# Side-chain substitutions in a minibinder against a gamma-glutamylcyclotransferase family protein

The target, a gamma-glutamylcyclotransferase family protein from Chlorobiales: MMEKKSHLVFVYGTLMHGYHNHVLLEDAVFLGEAETVEKYRLTYTFFPMLTEPPEVHVKGELYQVDDEALANLDILEDIPHLYQRKKIPIQINQEKHLAWVYVYTTGEGLYEIPTGNYRDVRPRNFS

The starting binder, 63 residues long: SKKSKKMDYIIYMRELKRKIIEATKILVKSGSFDPEKFNYPPESPKEAAEAKKELLEELEKIQ

The two are predicted to dock like this:
């Protein structure tokens, strides 16, 4: 059996530790708390939406996942209708990693997240 | 099948997300969305769940 490809995925919302969709990453390798190297706009209503233009460094978590987990994440994020995946530089302790990030494509949330950290507007036990 | 149950969850959550996005757009356009009700960070999962439920209930009233 060939479960040989792995992917780096940066998550910044409901897939993080303590959020209800994190179960899709229960078998993934957690690499650490991370942030985007470049700036993006981060908004939310009931879940966060990463978009243009550049405003904040987005805070989140970096994972290593297999093909099955990545496919499951794509279904959850409704590719390509709600989100698209882009590879962007992600930083852990000043070390850069190219990782998949789900970018919202059809608008934005009602509220800004000026800190870039979804946890500041939706605490960990939110589900 | 454990894999089937995981897929059921994923599809359920995707459909819920679609419904919430559409409900929010309709309520905002019709003037029925109260941003004061949803413009505060909920402090618990219970508060977040109640807000989502209320949004969906408001949508039912205008459809």

The binder had two helices joined by a loop. Helix 1 lay across a hydrophobic patch formed by target Leu24, Ile75 and Leu76, with Lys17 and Arg18 forming salt bridges to target Glu77 and Asp78. The loop reached target Leu110, Tyr111 and Val121, and all three segments touched target Phe46.

All structures and outcomes described here were computed, and none was verified by experiment. Each design was compared with the baseline, the best design up to that point.

## Phe38→Tyr and Ala48→Val

With Phe38→Tyr and Ala48→Val, the modelled interface improved greatly, and this design became the baseline. In the binder loop, Tyr38 preserved the ring contact with target Phe46 but lost a backbone hydrogen bond to target Tyr111. In helix 2, Val48 met target His20, whereas alanine had touched target Phe126. Binder Phe33 and Tyr40 gained contacts with target Phe46 and Arg122, respectively. Better packing may explain the gain, though neither substitution was tested alone.

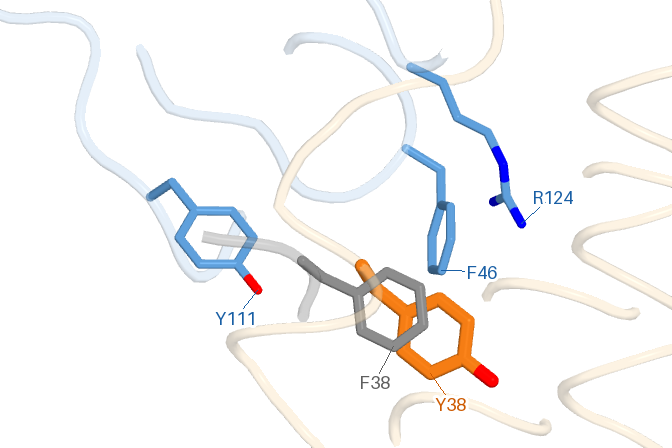
Phe38→Tyr near target Phe46, Tyr111 and Arg124, with the old side chain gray, the new one orange and target residues blue. Only one of the repeated predictions is pictured each time, with dashes for its possible hydrogen bonds; the description keeps to bonds found in a majority of the models.

## Tyr38→Asn and Ala51→Glu

The design carrying Tyr38→Asn and Ala51→Glu came out far behind in the prediction. Asn38 recovered the backbone hydrogen bond to target Tyr111 but left target Phe46, as did binder Phe33. Glu51 in helix 2 kept its Phe46 contact and added a salt bridge to target Arg122. The new polar bonds apparently could not replace the aromatic packing, and the baseline stood.

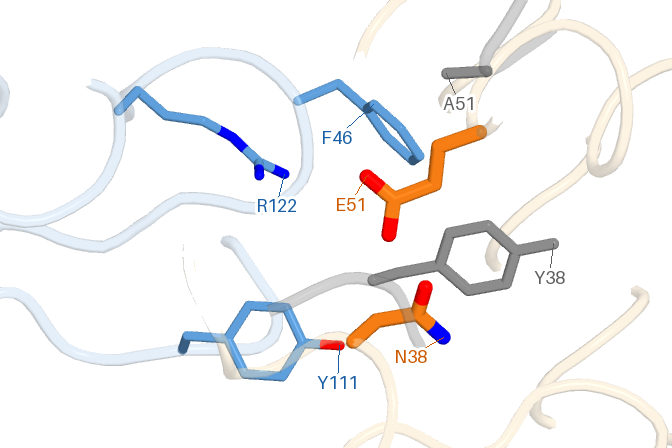
Ala51→Glu and Tyr38→Asn with target Phe46, Tyr111 and Arg122, the old binder overlaid on the new pose.

## Ile10→Val, Pro42→Ser and Glu47→Phe

Together, Ile10→Val, Pro42→Ser and Glu47→Phe were predicted to be strongly deleterious and were discarded. Val10 in helix 1 retained the contacts with target Leu24, Asn72, Ile75 and Leu76, despite being smaller. Ser42 in the loop traded target Phe46 for a hydrogen bond to target Asn125. Phe47 in binder helix 2 lost the glutamate's bond to Asn125 and found no lasting partner.

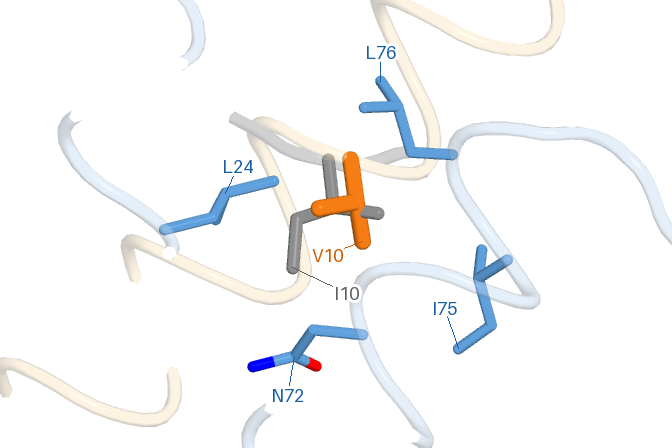
Ile10→Val among target Leu24, Asn72, Ile75 and Leu76.

## Arg18→Gly, Thr24→Phe and Ser44→Gln

After Arg18→Gly, Thr24→Phe and Ser44→Gln, the modelled interface deteriorated sharply, and the baseline was kept. The binder could not be placed reliably, so the new contacts were unknown. Previously, Arg18 had paired with target Asp78, Thr24 had rested on target Phe46, and Ser44 had grazed target His20. Glycine cannot form that salt bridge and may also have destabilized helix 1.

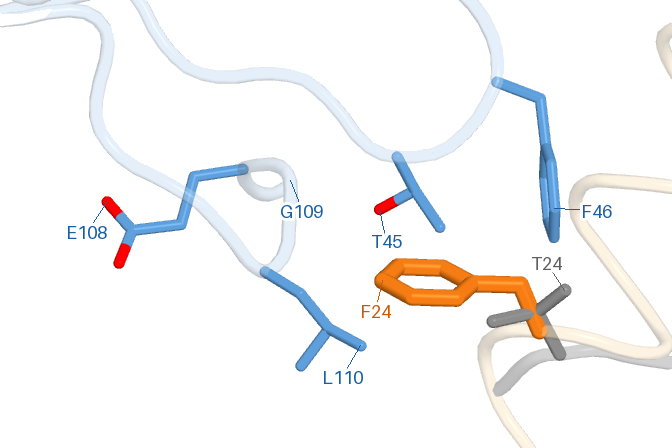
Thr24→Phe near target Thr45, Phe46, Glu108, Gly109 and Leu110.

## Arg14→Ala and Tyr40→Ile

Predicted affinity decreased steeply with Arg14→Ala and Tyr40→Ile, and neither was retained. Arg14 in helix 1 had spanned target Ile75 and Asp78, whereas alanine touched only Leu76. In the loop, Ile40 exchanged the tyrosine's packing on target Arg122 and Arg124 for a backbone hydrogen bond to Arg122. The binder shifted, perhaps because the smaller side chains offered less support.

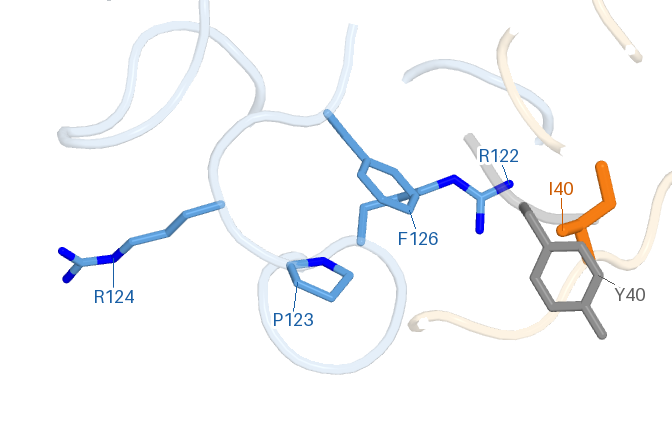
Tyr40→Ile beside target Arg122, Pro123, Arg124 and Phe126.

## Pro41→Tyr and Ser44→Tyr

The loop substitutions Pro41→Tyr and Ser44→Tyr were predicted to be highly damaging and were dropped. Pro41 had nestled against target Tyr44, Phe46, Tyr118 and Val121, its backbone hydrogen-bonded to that of target Arg124. Neither new tyrosine engaged the target consistently, suggesting that added aromatic surface was of little use without a fit.

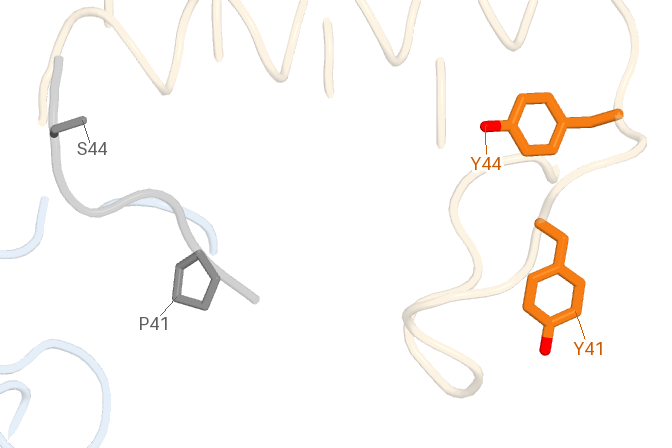
Pro41→Tyr and Ser44→Tyr, with the old binder overlaid on the new pose and no target residue near enough to draw.

## Lys6→Gln, Met7→Val and Glu43→Tyr

Lys6→Gln, Met7→Val and Glu43→Tyr put the design far behind in the prediction, leaving the baseline unchanged. No trustworthy binding arrangement emerged. In helix 1, Lys6 had formed a salt bridge with target Glu26 and Met7 had touched target Ile75, while Glu43 in the loop had met target Pro123. The lost charge and the shorter, less helix-friendly valine were possible causes.

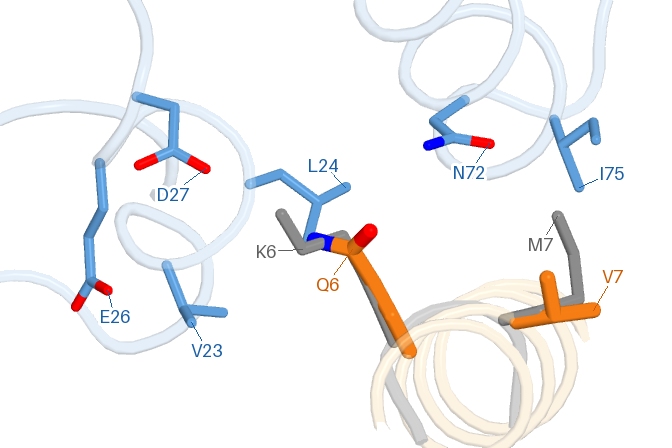
Lys6→Gln and Met7→Val near target Val23, Leu24, Glu26, Asp27, Asn72 and Ile75.

## Asn39→Tyr, Glu43→Met and Pro45→Leu

The modelled interface deteriorated with Asn39→Tyr, Glu43→Met and Pro45→Leu, and they were set aside. Tyr39 stayed against target Tyr111 but lost a backbone hydrogen bond to target Tyr44. Met43 moved from target Pro123 to Arg122, and Leu45, early in helix 2, moved from target His20 to Tyr19 and Arg124. Binder Phe33 and Tyr40 also lost packing, which may have outweighed the new contacts.

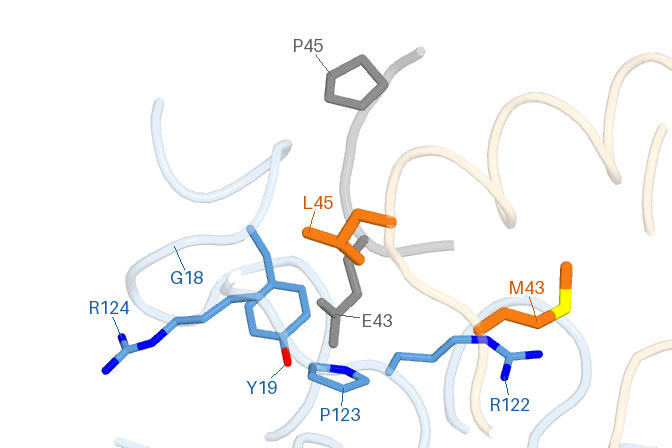
Pro45→Leu and Glu43→Met with target Gly18, Tyr19, Arg122, Pro123 and Arg124, the old binder overlaid on the new pose.

## Ile10→Met, Pro41→Lys and Pro45→Lys

Ile10→Met, Pro41→Lys and Pro45→Lys brought a large decrease in predicted affinity and were not kept. Met10 covered much of the same hydrophobic patch but missed target Leu76. Neither lysine held a stable contact, so the packing of Pro41 around target Tyr118 and of Pro45 on target His20 disappeared. Removing both prolines may also have loosened the turn into helix 2.

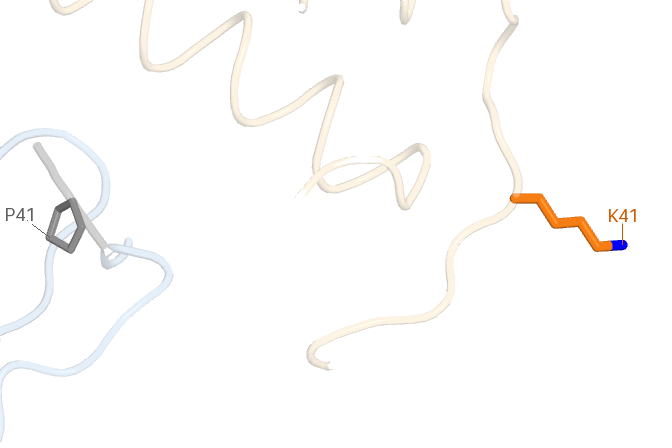
Pro41→Lys, with the old binder overlaid on the new pose and no target residue near enough to draw.

## Pro41→Arg, Ala51→Ile and Glu58→Asp

Pro41→Arg, Ala51→Ile and Glu58→Asp were predicted to be beneficial, giving a new baseline. Arg41 lay against target Tyr19, Tyr118, Val121 and Pro123 and hydrogen-bonded to the backbone of Val121, while its own backbone paired with that of target Arg122. Arginine's flat, hydrogen-bonding guanidinium group may have suited this site where lysine and tyrosine had not. Ile51 put a larger hydrophobic group against target Phe46, and position 58 remained out of regular contact. The individual contributions were not separated.

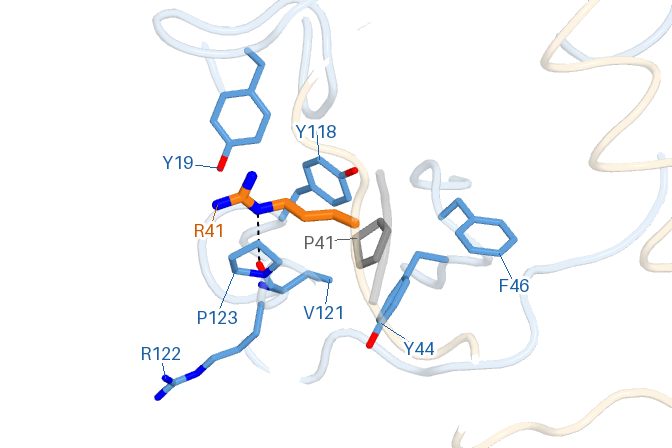
Pro41→Arg among target Tyr19, Tyr44, Phe46, Tyr118, Val121, Arg122 and Pro123.

## Tyr9→Val, Ile20→Leu and Phe33→Leu

With Tyr9→Val, Ile20→Leu and Phe33→Leu, the design fell far behind in the prediction and was rejected. Tyr9 in helix 1 had hydrogen-bonded to target Asn21 and the His20 backbone while resting on target Leu24. Valine, short and lacking a hydroxyl, did none of this. Leu20 kept target Phe46 but lost Phe47, Leu33 only brushed target Leu110, and the binder changed position.

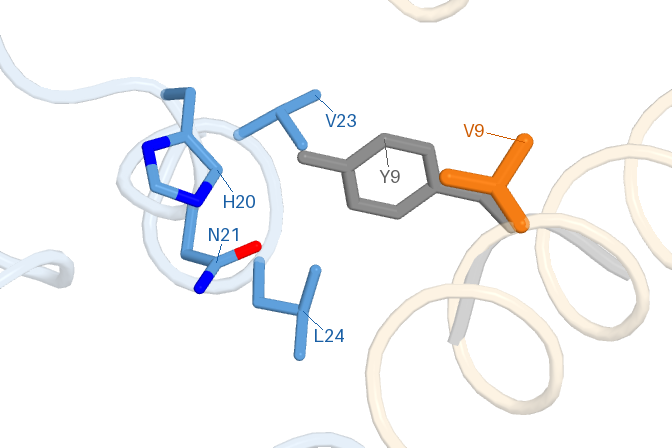
Tyr9→Val near target His20, Asn21, Val23 and Leu24.

## Phe33→Met, Glu43→Met and Ser44→His

In the loop, Phe33→Met, Glu43→Met and Ser44→His were predicted to be strongly deleterious, so the baseline remained. Met33 kept target Leu110 and added Phe46, but Met43 lost target Pro123 and His44 found no steady partner. The binder moved, and its Pro35 lost a backbone hydrogen bond to target Tyr111, suggesting a poorer fit along the loop.

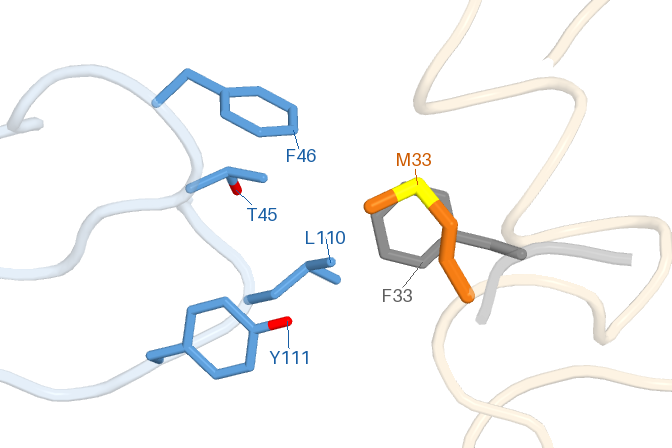
Phe33→Met beside target Thr45, Phe46, Leu110 and Tyr111.

## Thr24→Val and Glu47→Asp

Predicted affinity decreased greatly with Thr24→Val and Glu47→Asp, and the pair was discarded. Val24 in helix 1 sat more firmly than threonine against target Thr45, Phe46 and Leu110. Asp47 lost the glutamate's faint contact with target Arg124, and binder Tyr40 lost both its packing and its hydrogen bond to that arginine. These changes did not clearly account for so large a decline.

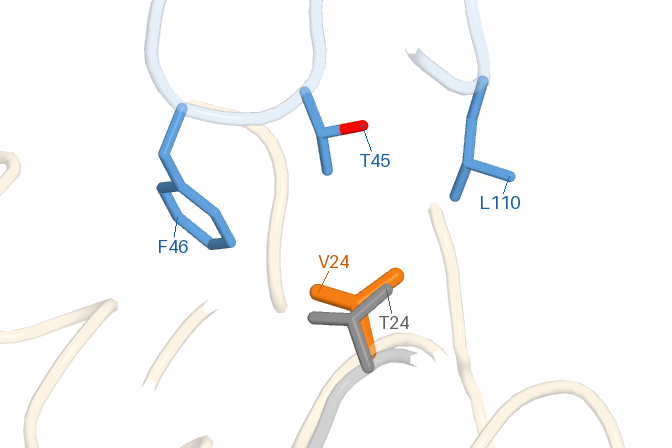
Thr24→Val against target Thr45, Phe46 and Leu110.

## Ile21→Val, Asn39→Trp and Arg41→Trp

The combination of Ile21→Val, Asn39→Trp and Arg41→Trp was predicted to be damaging and was not adopted. Val21 in helix 1 kept target Leu82 and added Phe47. Trp39 exchanged a hydrogen bond to target Tyr44 and packing on Tyr111 for contact with Asn125. Trp41 merely skimmed target Tyr44 and Pro123, losing the arginine's hydrogen bonds. The bulky rings probably fitted this stretch poorly.

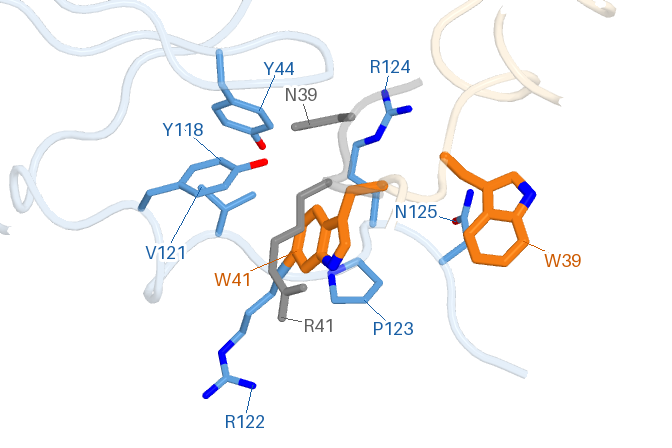
Arg41→Trp and Asn39→Trp near target Tyr44, Tyr118 and Val121 through Asn125.

## Tyr9→Gln, Tyr38→Leu and Tyr40→Glu

The modelled interface deteriorated severely with Tyr9→Gln, Tyr38→Leu and Tyr40→Glu, and the baseline stood. None of the replacements maintained a target contact, and the binder shifted. Gln9, although polar, did not reproduce the hydrogen bonds to target His20 and Asn21. Positions 38 and 40 both left target Phe46, and Glu40 did not pair with target Arg124 despite its opposite charge. Ring shape and reach seemed to matter.

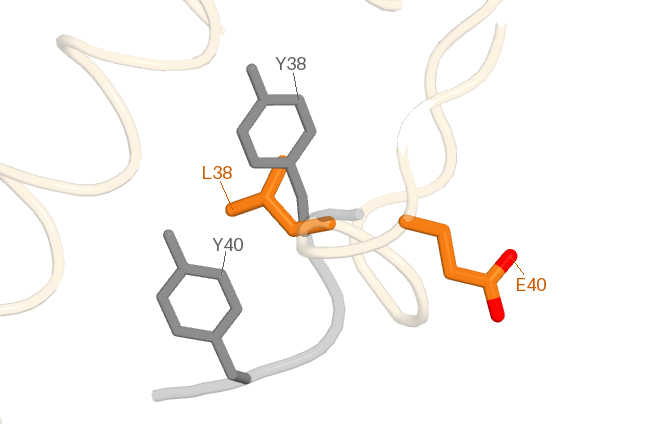
Tyr40→Glu and Tyr38→Leu, with the old binder overlaid on the new pose and no target residue near enough to draw.

## Pro35→Lys, Glu43→Asn and Glu47→Asp

The design with Pro35→Lys, Glu43→Asn and Glu47→Asp came out ahead in the prediction and became the baseline. In the loop, Lys35 kept the backbone hydrogen bond to target Tyr111, packed against that residue and added a hydrogen bond to the target Leu110 backbone. Asn43 stayed on target Pro123. Asp47 and binder Glu50 formed salt bridges with target Arg124, although binder Tyr40 lost its hydrogen bond there. Asp47 had made no such bridge alongside Val24, so its role appeared to depend on the accompanying substitutions.

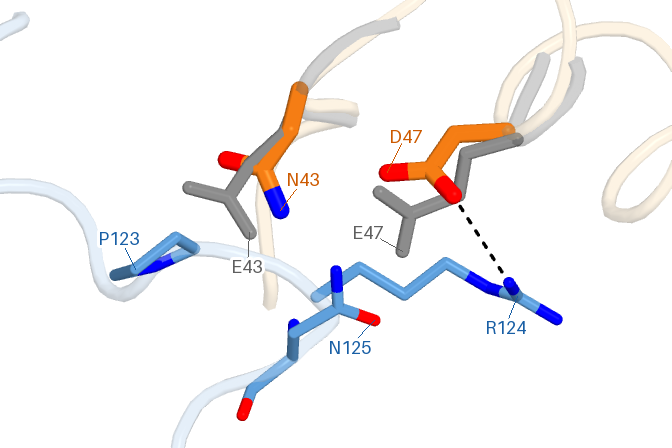
Glu43→Asn and Glu47→Asp beside target Pro123, Arg124 and Asn125.

## The final design

This last baseline was the best overall, far ahead of the start in the prediction and with a confidently modelled interface. It carried Pro35→Lys, Phe38→Tyr, Pro41→Arg, Glu43→Asn, Glu47→Asp, Ala48→Val, Ala51→Ile and Glu58→Asp.

Its sequence: SKKSKKMDYIIYMRELKRKIIEATKILVKSGSFDKEKYNYRPNSPKDVAEIKKELLEDLEKIQ

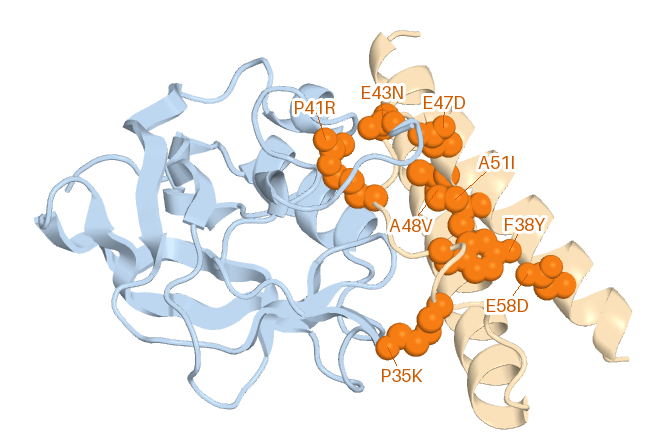
The final complex, with the target pale blue, the binder pale orange and side chains that differ from the start as orange spheres.

## What the predictions favor

Because substitutions came in groups, preferences at single positions are inferences. In helix 1, the predictions favor keeping Tyr9 for hydrogen bonds to target His20 and Asn21, Ile10 on the hydrophobic patch, and basic residues at 14, 17 and 18 facing target Glu77 and Asp78. Around target Phe46 and Phe47, they favor aromatic rings at binder positions 38 and 40 and nonpolar side chains at 20, 42, 48 and 51.

Along the loop, the favored pattern is Phe33 and Lys35 at target Leu110 and Tyr111, Asn39 bonding to target Tyr44, and Arg41 reaching target Tyr118 and the Val121 backbone. Acidic residues at binder positions 47, 50 and 54 complement target Arg124. The predictions argue against replacing the interface tyrosines with smaller residues, putting large rings at loop positions 39, 41, 43 or 44, and giving up packing on target Phe46 for isolated polar bonds.